Interviewer: What is the target?

Designer: A tetratricopeptide repeat protein, possibly just one domain of it.

Interviewer: The target sequence is: MDLLEEYRRANFTFESGDPLGASRMLEPIVEAEPGNAAVRLLLARAYFNSAQLNRAEEQLRTLIERDPSDHYAHHVLGRTLERAGRFSEALPHLRLAAAMHRHNDYDEAVRRAEAWVGKNGGRTEYAAEQSGPEQSGPEQSGPE

The starting binder, a nanobody, is: EVQLVESGGGLVQAGGSLRLSCVASGINIGSSILAWYRQPPGNERDWVATINGDILIYADSVKGRFTVSRDNAKNTLYLQMNSLEPEDTATYYCWDLNNNIWGQGTLVTVSS

Here is the predicted structure of the unmutated complex.
């Protein structure tokens, strides 16, 4: 098996708007190369874009454990927790990413999460019924 | 009510060392995500370092010179600053990332 070619195929599937399909292709690649951060990050993004938020969180926490200075992994973890309605856990990661690296997407993520909390009277979690699948467009903030 | 109180700032010569303290109340240091920020005179705040559980993260400008630690019994976060340079001159703040709370800061002046 040519893992580089399998990765390219998974990435093409992801960019074509099939994040669920991409996640299935990436899982065996991560198993074969568990230390490859680039593959793991794409898997986390595929999980995020297919609303598999618990699985995305697991991959992102692994990335952060291995490189705590990965500001993009903190940002995506914060976004994942935010979509799961776990604002109290999301905000410190979103803030840390924005502190470590100046980026408009990072600043906007902090502002959006803080505005939601302010609008909802300081509430930092919302009801579980808000946890249904969320459709994301093909747009995705990446390292570049 | 969360409160953070920084202390330990002062005047020090370049190459010297200083240890800052941040005493917390209303939170548990051991379970919080905390950071040190600094604001150089006339400039915006710059992130310095973060502690999250056992994970320590440093800005490139301070790696190898600064060390973050904590004392859970005293609910206190520390910043040990070694090999100080004039560019480290700033007001240093302790920051609670969970609650978005800063202390009032402690001034560090590094003279050449």
């Amino acid at each position: 098996m040519d893992l580089l070619e399998e990765y390219r195929r998974a990435n093409f599937t992801f960019e074509s708007g099939d994040p669920l399909g991409a996640s299935r292709m990436l899982e065996p690649i991560v198993e074969a190369e568990p230390g490859n951060a680039a593959v793991r990050l794409l898997l986390a993004r595929a999980y995020f874009n297919s609303a598999q938020l618990n699985r995305a969180e697991e991959q992102l926490r692994t990335l952060i454990e291995r490189d705590p200075s990965d500001h993009y992994a903190h940002h995506v973890l914060g976004r994942t927790l935010e979509r799961a309605g776990r604002f109290s856990e999301a905000l410190p990661h979103l803030r840390l990413a924005a502190a470590m690296h100046r980026h408009n997407d990072y600043d906007e993520a902090v502002r959006r999460a803080e505005a939601w909390v302010g609008k909802n009277g300081g509430r930092t979690e919302y009801a579980a019924e808000q946890s249904g699948p969320e459709q994301s467009g093909p747009e995705q903030s990446g390292p570049e | 009510e969360v409160q953070l109180v920084e202390s330990g700032g002062g005047l020090v010569q370049a190459g010297g060392s200083l240890r800052l303290s941040c005493v917390a109340s209303g939170i548990n240091i051991g379970s919080s995500i905390l950071a040190w920020y600094r604001q150089p005179p006339g400039n915006e705040r710059d992130w310095v370092a973060t502690i999250n559980g056992d994970i320590l993260i440093y800005a490139d400008s301070v790696k190898g010179r600064f060390t973050v630690s904590r004392d859970n019994a005293k609910n206190t976060l520390y910043l040990q600053m070694n090999s100080l340079e004039p560019e480290d001159t700033a007001t240093y703040y302790c920051w609670d990332l969970n609650n978005n709370i800063w202390g009032q800061g402690t001034l560090v002046t590094v003279s050449s």

Where does it sit?

Designer: On the target's helical residues P92, R95, L96, A99 and M100, and loop residues P68, S69 and R102. Numbering is sequential along each chain, not by an antibody scheme. All structures and binding effects here are computed, not measured.

Interviewer: Each step mutates the baseline, the best binder so far. First is L56->K in CDR2, where leucine has no steady target contact. Which way does predicted affinity shift?

Designer: Upward, making this the baseline. Lysine makes no steady contact either, but the pose shifts: binder L97 now packs against target R95, and binder N98 against target P92. The benefit seems indirect.

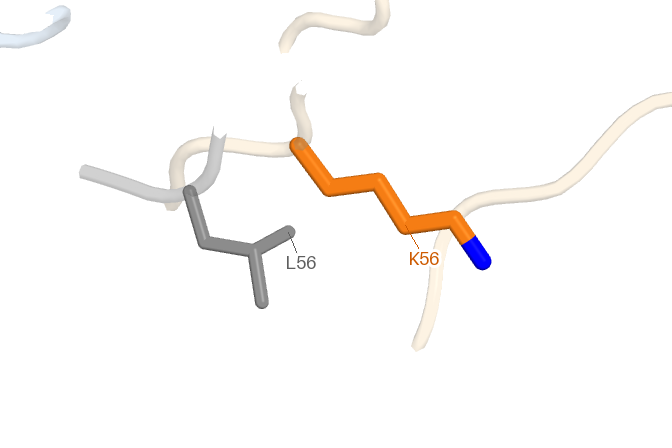
L56->K has no target residue close enough to draw; close-ups show old side chains gray, new ones orange and target residues blue. Only one of the repeated predictions is pictured each time, with dashes for its possible hydrogen bonds; the discussion ignores those that don't recur across predictions.

Interviewer: In I29->V+N52->M+N99->S, the first two positions lack steady contacts, and CDR3's N99 grazes target R95. How does predicted affinity change?

Designer: It rises, and all three carry forward. V29 stays uninvolved and S99 still grazes, while CDR2's M52 reaches target H74. Flexible, nonpolar methionine suits packing against a ring, but its contribution isn't isolated.

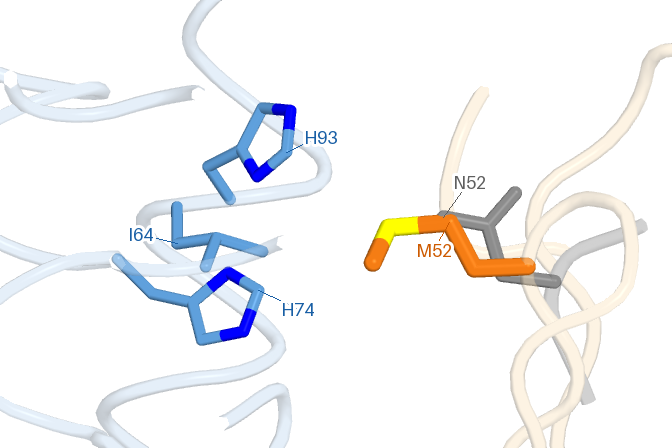
N52->M with target I64, H74 and H93.

Interviewer: L34->M changes a CDR1 residue without steady contact. Does it help or hurt?

Designer: It hurts predicted binding badly. The model cannot place the binder confidently, and the contacts don't explain why.

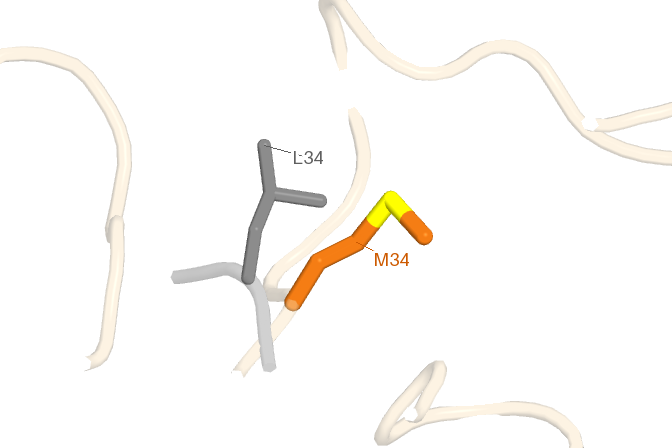
L34->M, with no target residue within drawing range.

Interviewer: Take I33->F+I57->V+L97->H. CDR1's I33 touches target P92, and CDR2's I57 touches P68 and S69. CDR3's L97 packs against P92, R95 and L96, with a backbone hydrogen bond to R95. What's the outcome?

Designer: A large predicted reduction, with no reliable pose. Reshaping three nonpolar contacts may spoil the fit, but I can't single one out.

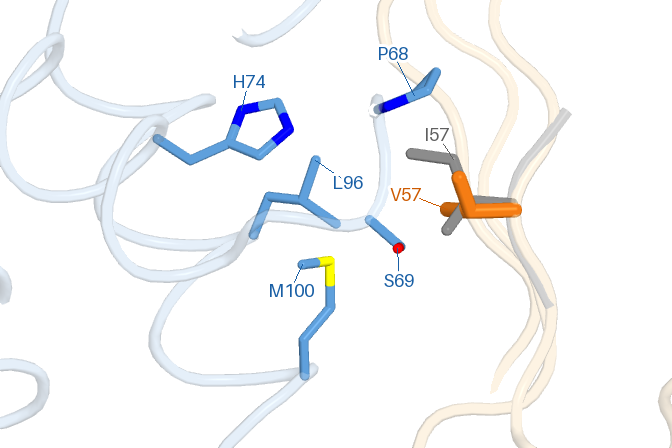
I57->V overlaid on the earlier pose, with target P68, S69 and L96.

Interviewer: Where would L97->F alone move binding, given those same leucine contacts?

Designer: Sharply downward in the prediction, with no dependable placement. Phenylalanine is also hydrophobic, so this spot probably needs leucine's particular size and shape.

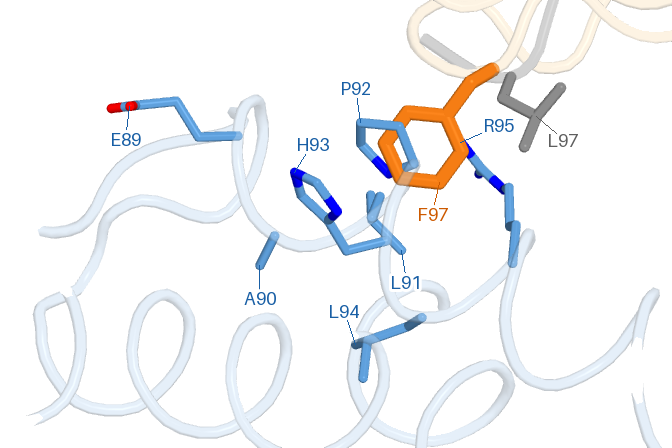
L97->F overlaid on the earlier pose, with target P92, H93 and R95.

Interviewer: S32->N alters a CDR1 serine with no steady contact. Which direction do you predict?

Designer: Upward; affinity likely rises, and this becomes the baseline. N32 doesn't engage the target, but binder framework residue R45 gains a backbone hydrogen bond to target R102. The contacts don't reveal how the two are linked.

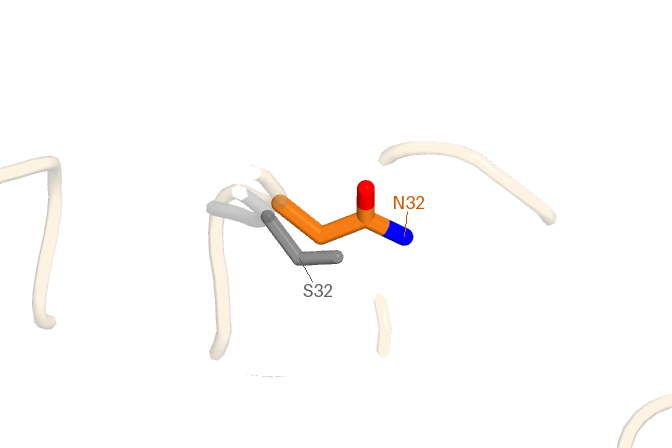
S32->N, with no target residue near enough to show.

Interviewer: I33->A+I55->K+L97->N changes both residues touching target P92, plus CDR2's I55, which touches target P68. What happens to predicted affinity?

Designer: It falls steeply, and the pose becomes uncertain. Smaller or polar side chains probably cover those nonpolar prolines poorly, though the effects can't be separated.

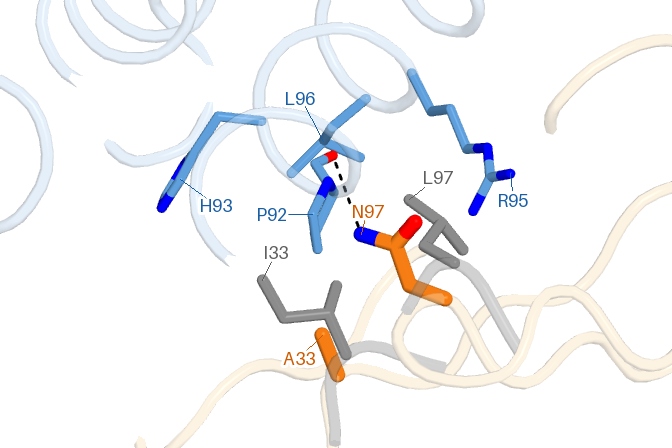
L97->N and I33->A with target P92, R95 and L96.

Interviewer: I33->V+I55->T+I57->V replaces the isoleucines against target P92, P68 and S69. Helpful or harmful?

Designer: Very harmful to predicted binding. All three keep their partners, but the pose shifts and binder R45 loses its bond to target R102. Together, the shorter side chains may seat the binder less snugly.

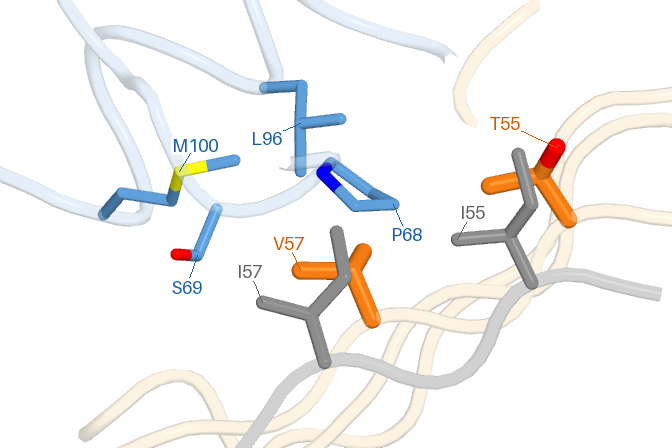
I57->V and I55->T with target P68, S69 and L96.

Interviewer: CDR3's N100 rests against target R95. What comes of N100->R?

Designer: A major reduction in predicted binding, without a trustworthy pose. A long, positive side chain could repel or crowd the target's arginine.

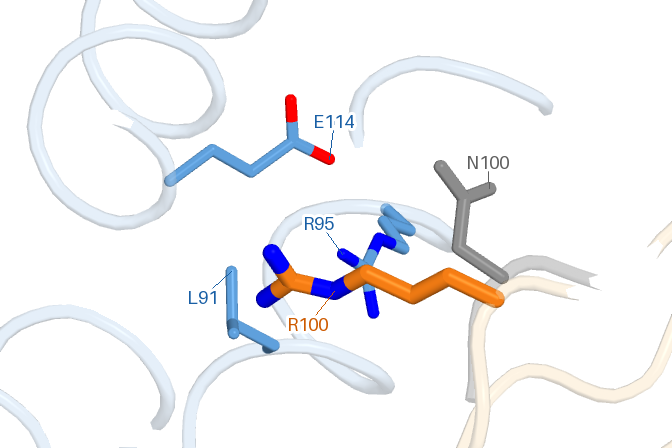
N100->R overlaid on the earlier pose, with target L91, R95 and E114.

Interviewer: I55->L+I57->A+L97->F alters the contacts with target P68 and S69, and with P92, R95 and L96. Does binding move?

Designer: It's predicted to move far downward, with no convincing pose. L97->F was damaging alone on the previous baseline, so it may suffice here; the CDR2 mutations can't be judged separately.

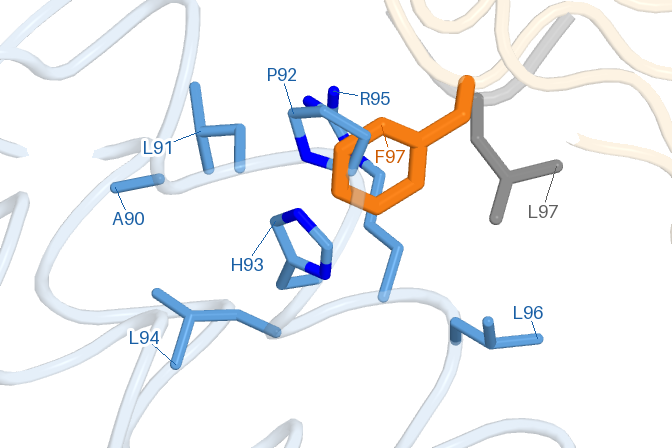
L97->F overlaid on the earlier pose, with target P92, R95 and L96.

Interviewer: Now L34->M on the baseline carrying N32, where L34 still lacks steady contact. Which way does affinity go?

Designer: Neither way; it's likely about unchanged, so L34 stays. Methionine gains no steady contact. The earlier drop may depend on neighboring position 32, or reflect an unstable prediction.

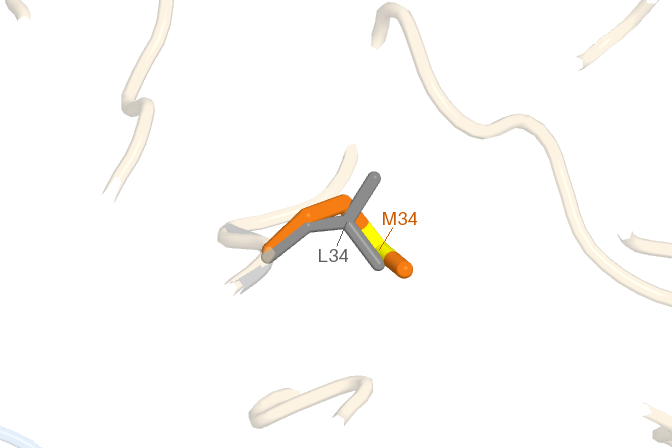
L34->M with the old binder overlaid on the new pose and no target residue in range.

Interviewer: In T50->L+L97->I+N98->W, CDR2's T50 touches target L96, L97 touches P92, R95 and L96, and CDR3's N98 touches P92. How does predicted affinity respond?

Designer: It falls heavily, and no pose is credible. Added bulk at 50 and 98, or different branching at 97, could each disrupt packing against the helix.

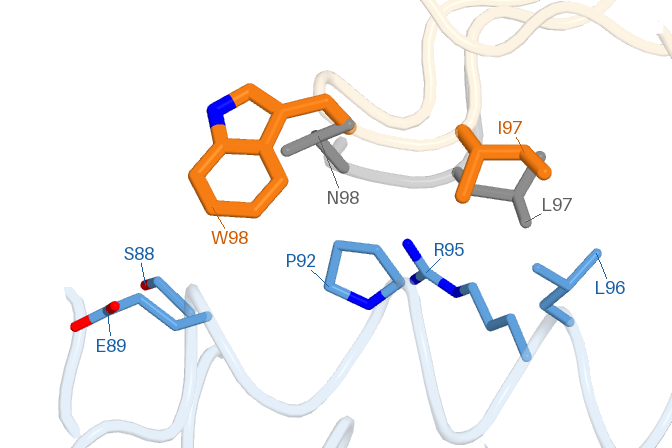
L97->I and N98->W with target P92, R95 and L96.

Interviewer: Does I57->L, at the contact with target P68 and S69, help or hurt?

Designer: It hurts predicted binding. Leucine keeps both partners, but binder W95 loses contact with target A99. Moving the side chain's branch point may subtly change how the binder sits.

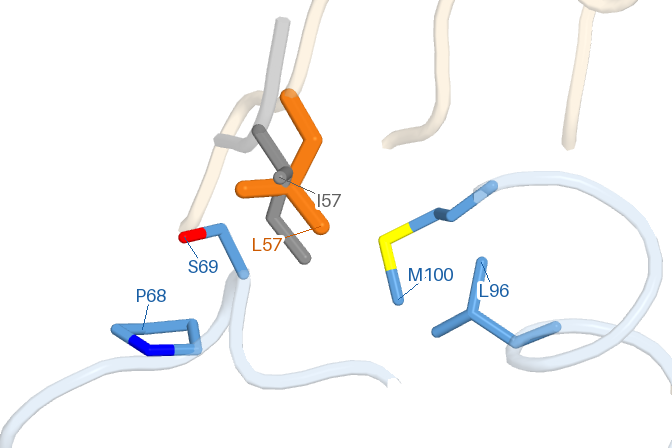
I57->L with target P68, S69 and L96.

Interviewer: N28->T+I33->V+L34->M is all in CDR1, and only I33 has a steady contact, with target P92. What's the result?

Designer: A large predicted reduction. V33 leaves P92 and only brushes target L96, T28 and M34 make no steady contact, and the pose shifts. Binder R45 loses its bond to target R102, as in the other variant containing I33->V. That casts suspicion on valine without isolating it.

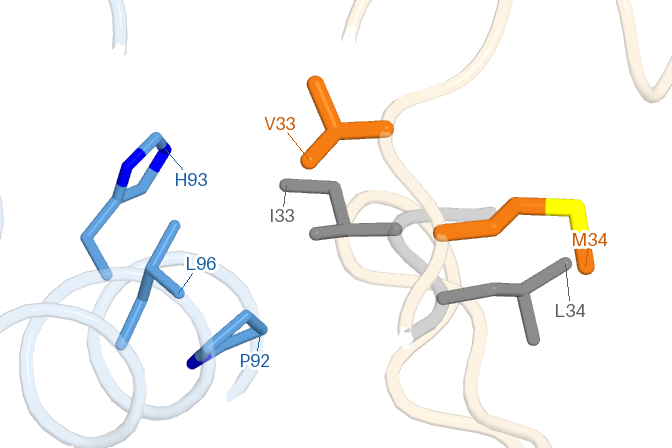
I33->V and L34->M with target P92, H93 and L96.

Interviewer: Where, if anywhere, would N98->T take binding, with asparagine lying against target P92?

Designer: Downward, the model predicts. Threonine gives up that packing and makes a backbone hydrogen bond to target R95, apparently an insufficient trade.

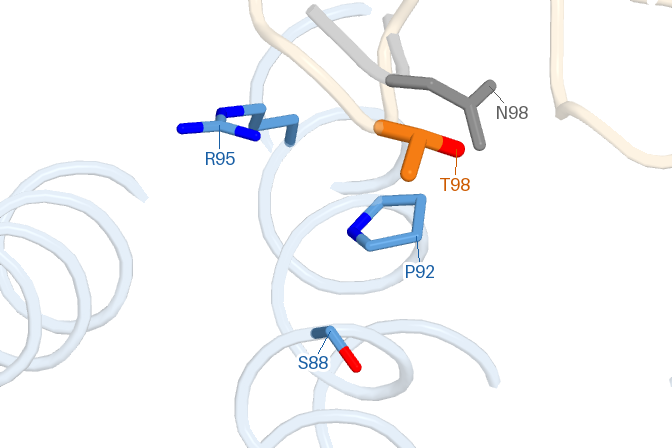
N98->T with target S88, P92 and R95.

Interviewer: Predict the direction for N100->K, where asparagine contacts target R95.

Designer: Strongly downward; affinity likely drops, and the placement is unreliable. Lysine shares arginine's charge and long reach, supporting the idea that these suit R95 poorly.

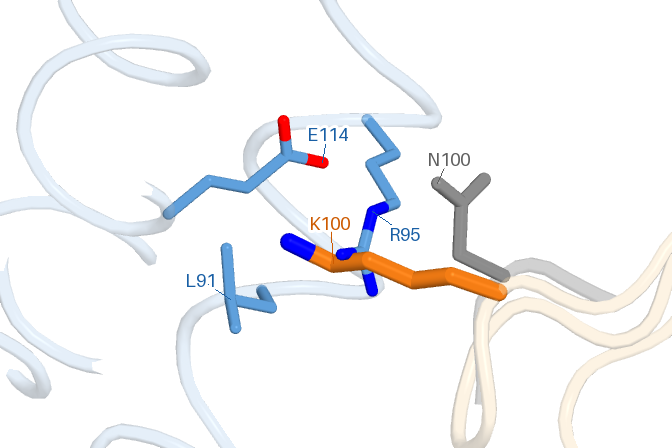
N100->K overlaid on the earlier pose, with target L91, R95 and E114.

Interviewer: Binder W95, in CDR3, spans target R95 and A99. What does W95->I do to predicted affinity?

Designer: It falls. Isoleucine holds neither contact, binder L97 stops packing against target R95, and binder R45 loses its bond to target R102. Tryptophan's broad ring probably supports the surrounding interface too.

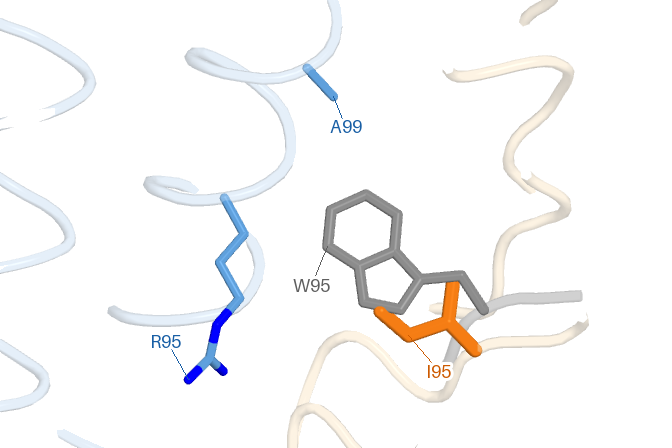
W95->I with target R95 and A99.

Interviewer: Which design is best overall?

Designer: The one carrying I29->V+S32->N+N52->M+L56->K+N99->S, with a confident modelled interface and far better predicted binding than the start.

Its sequence is: EVQLVESGGGLVQAGGSLRLSCVASGINVGSNILAWYRQPPGNERDWVATIMGDIKIYADSVKGRFTVSRDNAKNTLYLQMNSLEPEDTATYYCWDLNSNIWGQGTLVTVSS

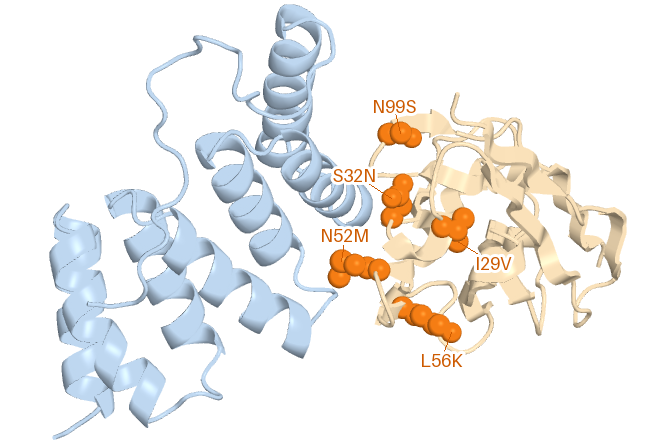
The final complex, with target pale blue, binder pale orange and side chains differing from the start as orange spheres.

Interviewer: What does this target want from a binder?

Designer: The predictions favor closely fitted, largely nonpolar packing. Against target P92, R95 and L96, that means binder leucine at 97, flanked by isoleucine at 33, threonine at 50 and neutral asparagines at 98 and 100. Binder W95 supplies a broad ring over target R95 and A99, while framework Y37 and W47 cover A99 and, for W47, M100.

Binder isoleucines 55 and 57 cover the target's P68 loop, with M52 against target H74. Target R102 takes salt bridges from the binder's acidic E44 and D46, plus the backbone bond from R45, though those binder positions are never varied here.

The predicted gains come from mutating positions with little or no initial contact. The predictions argue against positive charge at binder position 100, phenylalanine at 97, replacing the ring at 95 with isoleucine, and shrinking the contacting isoleucines together. Even I57->L and N98->T lower predicted affinity.